Mutating a minibinder against acid stress protein IbaG

The target is acid stress protein IbaG: MENHEIQTVLMNALPLQEVHVSGDGSHFQVIAVGEMFDGMSRVKKQQSVYAPLMEYIADNRIHALSIKAFTPQEWARDRKLNGF

The starting minibinder is: GNAYDYDFSAESLEAVEVAKEWLREMSFEAPVKIAFFMLKNLQPGLTKEEEKKARRSIARIIRQQ

A model of the two together, with the target as the first chain:
Amino acid sequence: MENHEIQTVLMNALPLQEVHVSGDGSHFQVIAVGEMFDGMSRVKKQQSVYAPLMEYIADNRIHALSIKAFTPQEWARDRKLNGF
Amino acid sequence: GNAYDYDFSAESLEAVEVAKEWLREMSFEAPVKIAFFMLKNLQPGLTKEEEKKARRSIARIIRQQ
């Protein structure tokens, strides 16, 4: 699965401002930036991002996936630390 | 208690319980993978030994459905 495909799935499924995907075609890291995360627990943030990607994880197009979720305000502070 | 091989935080147990909900829609392997991904996000810095124990414990919990 390509990085841009994961980005497109997430941007279509969730009201996110930004999605950044890195990976080697099987192991991926996702940074998701959205106001939707404000007030969510860490588990809820994770659940909301994994849900649209579930079928790709089930059919092995994604073998490993790590997620970082930020509100836009949090991202404005932390983007440099994540290489942006 | 010591009901599991791995001592889950309360937050990590919540993640495993959430992943169980997907068993009705998915094969066993997907909920186990996702619960393990979520655990690694919630508890970074696990050793390989700790990861192995955690994954086995997750699989046991999910299989008991």

Every structure and every verdict on binding here comes from computed predictions, not from measurement.

What happens when F37Y adds a hydroxyl to a ring on the binder's second helix? F37 lies against the target's Y50, I57, H63, A64 and L65. The variant ranks lower, so the starting design remains the incumbent, the best so far and the basis for the next step. No reliable pose emerges, but a hydroxyl may be costly to bury in this largely nonpolar patch.

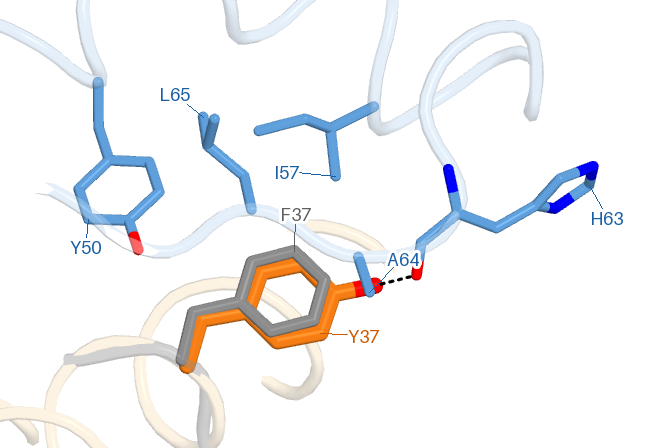
F37Y beside target Y50, I57, H63, A64 and L65, with the old side chain gray, the new one orange and target residues blue. These views use one predicted model apiece and draw its polar contacts as dashes; some don't hold up in repeat predictions, and the text doesn't count them.

How does W22L, on the binder's first helix, fare? W22 rests on the target's Q47, A51 and M54. The mutation is expected to hurt and is dropped. Leucine cannot be placed with confidence, though it probably covers less of this helical surface than the broad tryptophan ring.

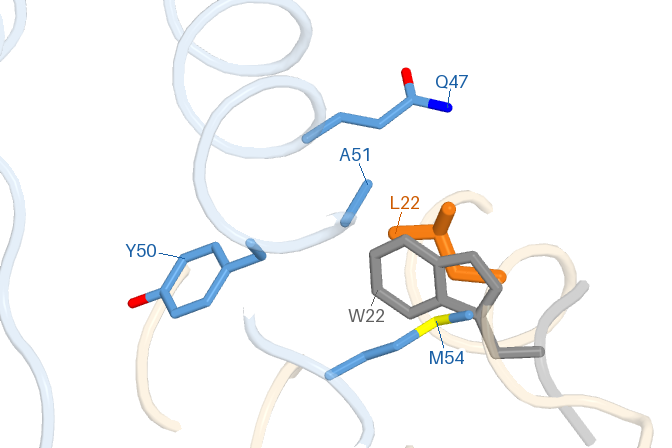
W22L with target Q47, Y50, A51 and M54.

What if F37Y is paired with N41F? F37 occupies the patch around target Y50. Binder N41 hydrogen bonds to target Q46, Y50 and the I67 backbone, touches S66, and bonds through its own backbone to R42. The pair is predicted to bind far worse. Its pose is uncertain, but phenylalanine cannot make the side-chain hydrogen bonds of asparagine, which plausibly adds to the cost of F37Y.

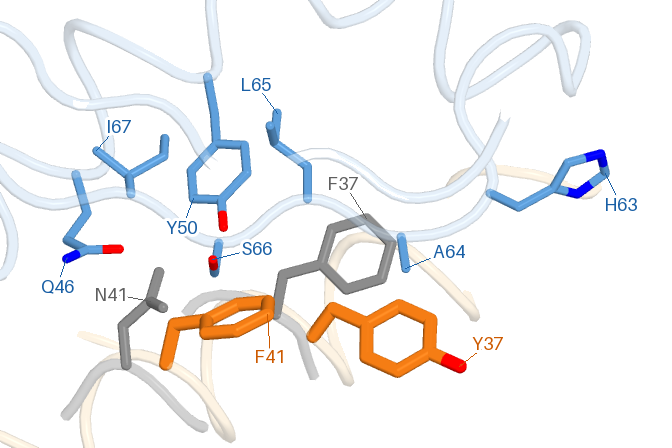
N41F and F37Y laid onto the incumbent's pose, with target residues including Q46, Y50 and I67.

Where do E11F, V18S and F37T lead together? Binder E11 forms a salt bridge with target R42, V18 touches target Q47, and F37 covers the Y50 patch. This variant ranks far lower and has no dependable pose. It gives up a charge pair and nonpolar surface at once, so the blame cannot be divided.

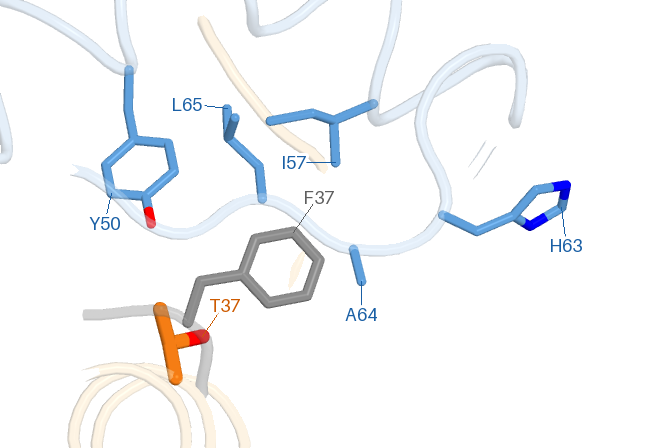
F37T overlaid on the incumbent's pose, with target Y50, I57, H63, A64 and L65.

What comes of A15F, M38L and N41E? A15 sits against target V43, M38 against target Q46 and Y50, and N41 makes its hydrogen bonds around target Q46 and I67. The combination is far inferior by the score. Without a trustworthy structure, crowding at binder position 15 and a poorly accommodated charge at 41 are only possible explanations.

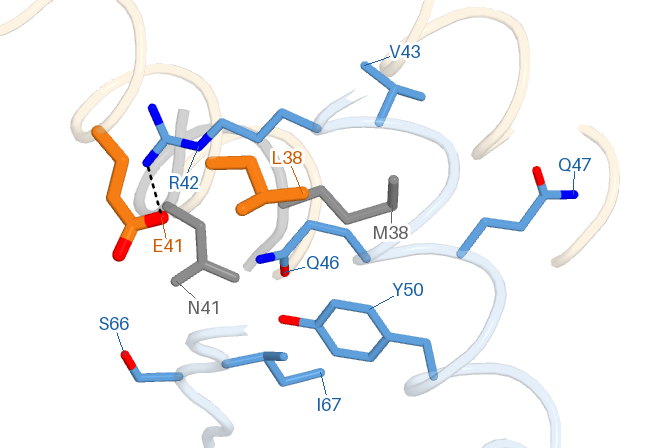
N41E and M38L with target residues including Q46, Y50 and I67.

How about F37M with L42D? F37 fills the target's Y50 patch, while L42 touches target R42 and V43 and makes a backbone hydrogen bond to R42. These mutations are expected to hurt. Aspartate might seem a natural partner for arginine, but no reliable pose supports that pairing, and losing leucine's nonpolar contact may matter more.

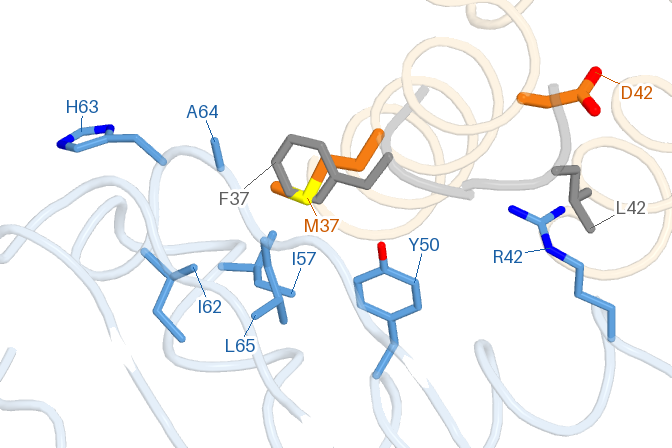
F37M and L42D with target residues including R42, Y50 and I57.

What do E11G, A15G and M26I do? E11 pairs with target R42, A15 meets target V43, and M26, in a binder loop, lies on target M54 and A58. Predicted binding is far worse, and the binder's placement is unclear. The glycines remove side chains and may loosen the first helix, while the effect of isoleucine is not isolated.

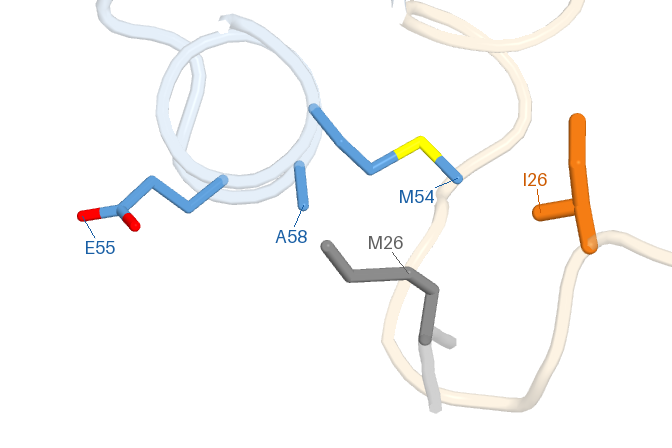
M26I superimposed on the incumbent's pose, with target M54, E55 and A58.

What follows from E21T, F37L and M38T? E21 only grazes target Q47, F37 sits in the Y50 patch, and M38 leans on target Q46 and Y50. The variant ranks about level, and the incumbent stays. T21 makes no lasting contact, L37 keeps target Y50 and I57, and T38 touches target V43, Q46 and Q47, hydrogen bonding to the last. Elsewhere, new hydrogen bonds to target S41 and Q47 may offset packing lost by binder E11, W22 and M26.

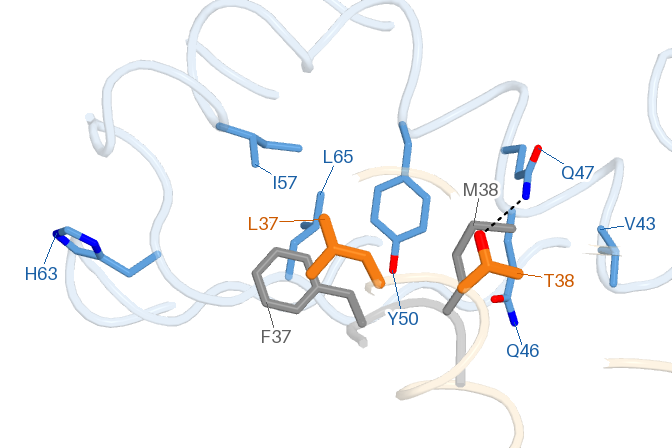
F37L and M38T with target residues including V43, Q46, Q47, Y50 and I57.

And F37L alone? F37 reaches target Y50, I57, H63, A64 and L65. Predicted binding is essentially unchanged, and the mutation is not kept. L37 touches target Y50 and A64, while binder K33 gains contact with target H63 and a hydrogen bond to the I62 backbone. A smaller nonpolar side chain seems tolerable here, perhaps because its neighbors adjust.

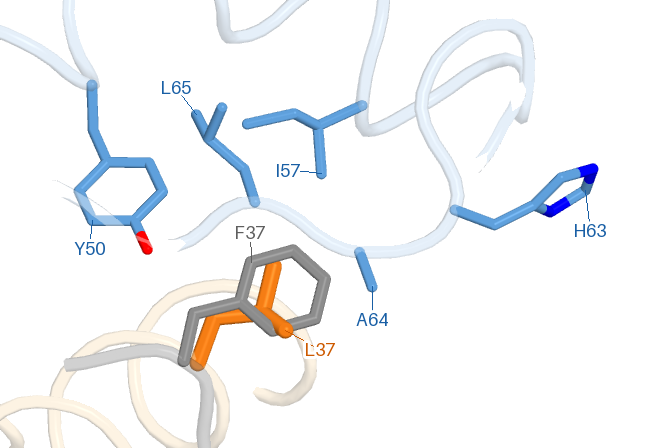
F37L with target Y50, I57, H63, A64 and L65.

What if W22V and M38W move tryptophan from one helix to the other? W22 covers target Q47, A51 and M54, and M38 meets target Q46 and Y50. The result ranks far lower, with no credible pose. Valine probably leaves a gap, as leucine may have done, and the new tryptophan could be too bulky for its site.

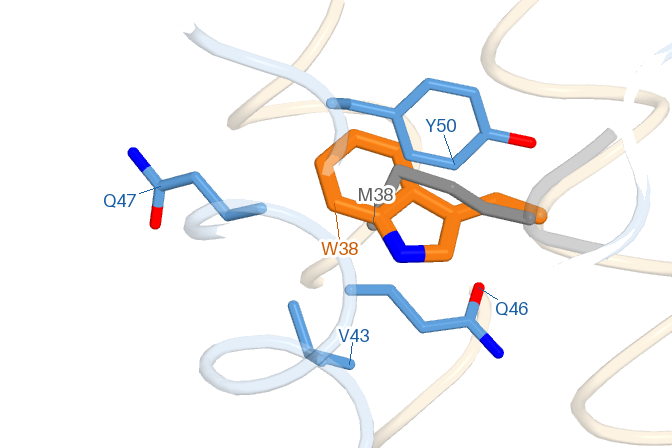
M38W with target V43, Q46, Q47 and Y50.

How does the design respond to L42Y? L42, at the end of the binder's second helix, contacts target R42 and V43. This step is inferior by the score. No firm contacts are available to explain it, although a long, rigid ring may fit less easily than leucine.

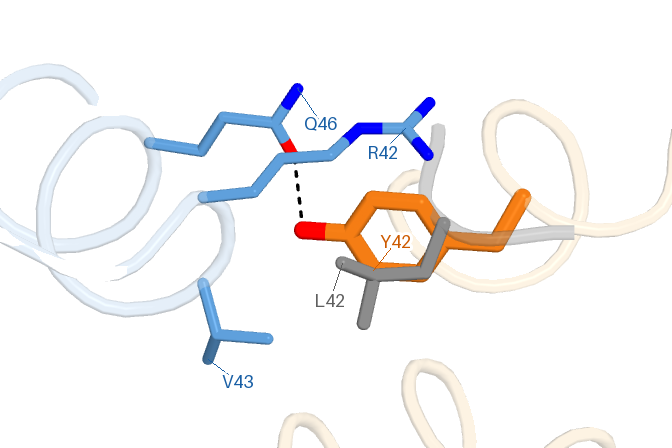
L42Y with target R42, V43 and Q46.

What does tyrosine do in the loop, as M26Y? M26 rests on target M54 and A58. The variant is predicted to bind far better and becomes the incumbent. Y26 touches those same residues, and binder V18 now also reaches target V43. Since the partners change so little, the likely gain is a flat ring covering this nonpolar surface more fully than flexible methionine.

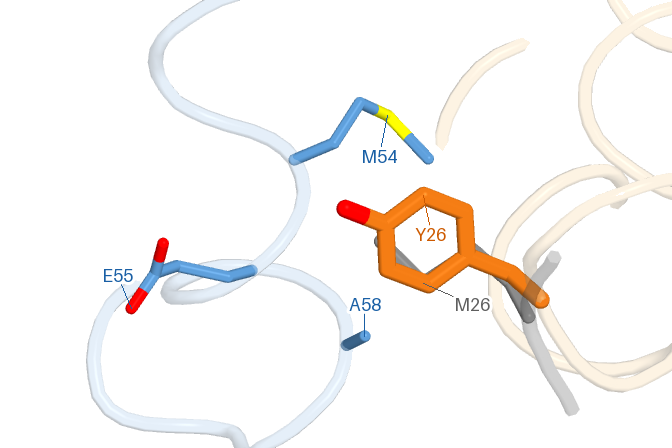
M26Y with target M54, E55 and A58.

With Y26 in place, what is the effect of A30D and L42P? A30 touches target A58, and L42 touches target R42. The pair is expected to hurt greatly and is discarded. The complex is not confidently modelled, but aspartate brings charge to a nonpolar contact and proline may distort the helix end.

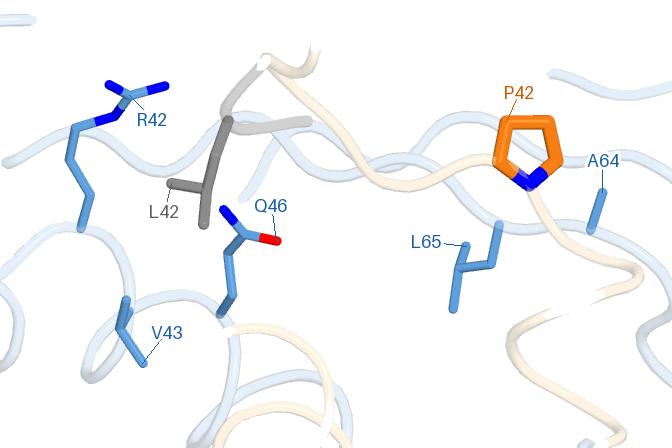
L42P laid onto the incumbent's pose, with target residues including R42, V43 and Q46.

How do I34V and F37W work out? I34 lies on target Y50, M54 and I57, one helical turn from F37 in the patch reaching to target L65. The variant ranks far higher, and both mutations are carried forward. V34 and W37 keep their predecessors' partners, and binder N41 regains its hydrogen bond to the target's I67 backbone, though K33 lets go of target I57. The larger ring may fill the patch better while valine makes room, but neither mutation is tested alone.

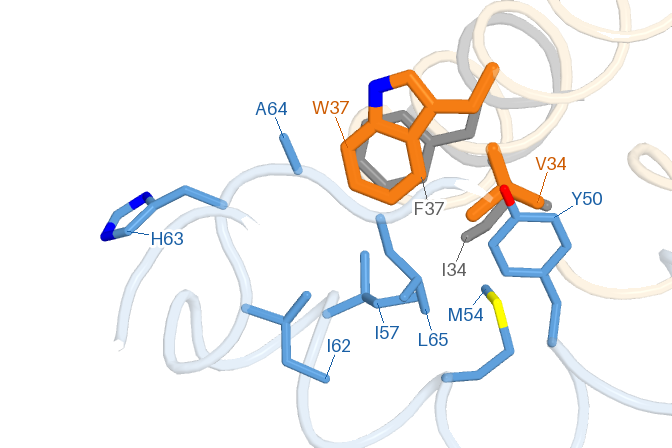
F37W and I34V with target residues including Y50, M54, I57, H63 and L65.

What about W22F with K33T? W22 now spans target Q47, Y50, A51 and M54, and K33 hydrogen bonds to target N60. By the score this is roughly a tie, so the incumbent stands. F22 preserves the tryptophan's contacts, while T33 merely brushes target I57. Set beside W22L, this suggests that a nonpolar aromatic face suits position 22.

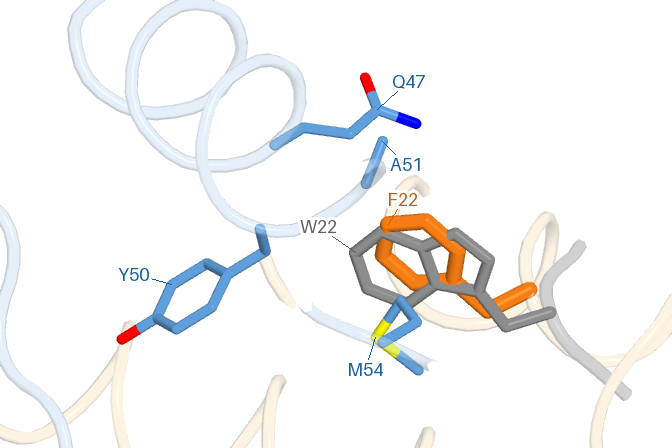
W22F with target Q47, Y50, A51 and M54.

What happens with W22Y and W37V? Both tryptophans touch target Y50, with W22 extending over target Q47, A51 and M54, and W37 over target I57, H63, A64 and L65. The variant is predicted to bind far worse and is set aside. Y22 retains only target M54, V37 only target Y50 and L65, and binder N41 loses its bond to target I67. Reduced coverage at both sites is the likely cause.

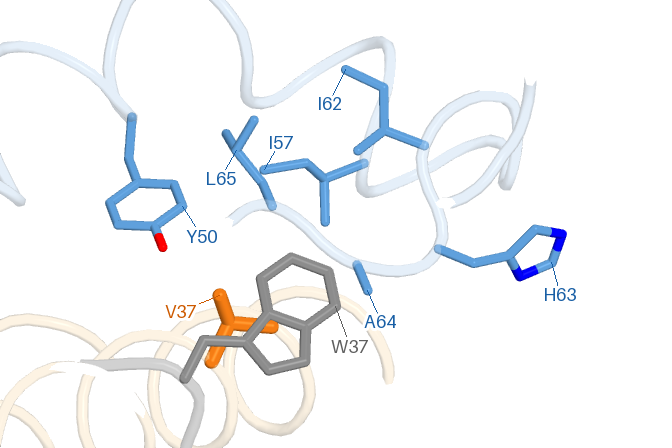
W37V with target residues including Y50, I57, H63 and L65.

Where do E17Y, A30I and Q43N leave the design? A30 touches target A58, whereas binder E17 and Q43 have no persistent target contact. The variant is superior by the score and takes over as incumbent. I30 still meets target A58, and Y17 and N43 remain without steady partners. Isoleucine may add nonpolar coverage, but the contacts do not explain the gain or show which mutation is responsible.

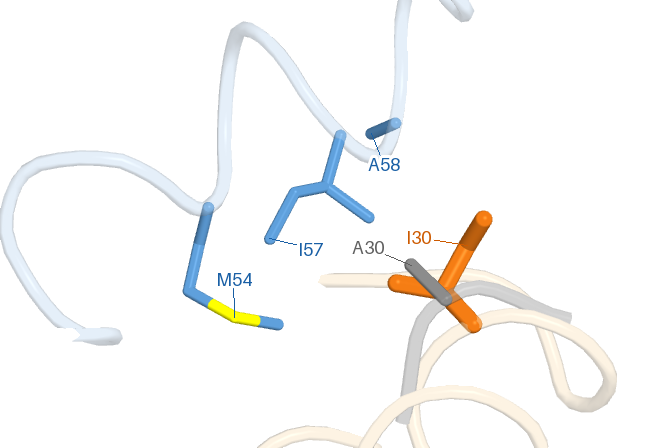
A30I with target M54, I57 and A58.

The best design overall carries E17Y, M26Y, A30I, I34V, F37W and Q43N, and is predicted to bind far better than the start: GNAYDYDFSAESLEAVYVAKEWLREYSFEIPVKVAFWMLKNLNPGLTKEEEKKARRSIARIIRQQ

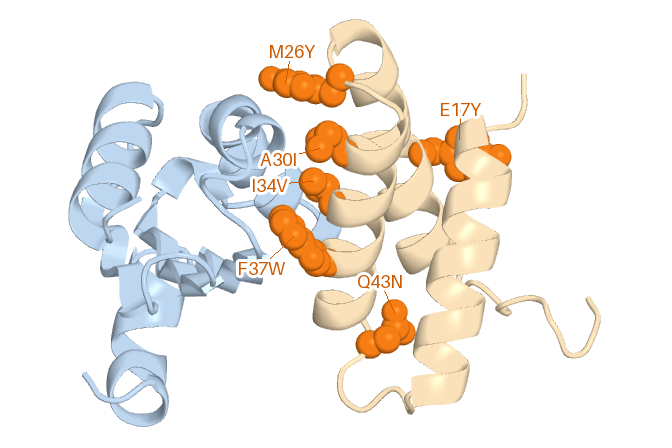
The final complex, with the target pale blue, the binder pale orange and side chains that differ from the start as orange spheres.

The predictions favor a binder that covers IbaG's Y50, M54, I57 and A58, and the adjoining H63 to L65 stretch, with aromatic and nonpolar side chains. On the binder, that means tryptophan or perhaps phenylalanine at 22, tyrosine at 26, and tryptophan at 37 together with valine at 34. Isoleucine at 30 fits this pattern, though its own contribution is unknown.

Around that core, the favored design keeps N41 for hydrogen bonding to the target's I67 backbone, E11 and L42 against target R42, a small A15 against target V43, and M38 against target Q46 and Y50. The predictions argue most directly against leucine at binder position 22 and tyrosine at 37 or 42. On the weaker evidence of combined mutations, they also disfavor glycines in the first helix, valine or threonine at 37, extra bulk at 15, 38 or 41, acidic side chains at 30, 41 or 42, and proline at 42.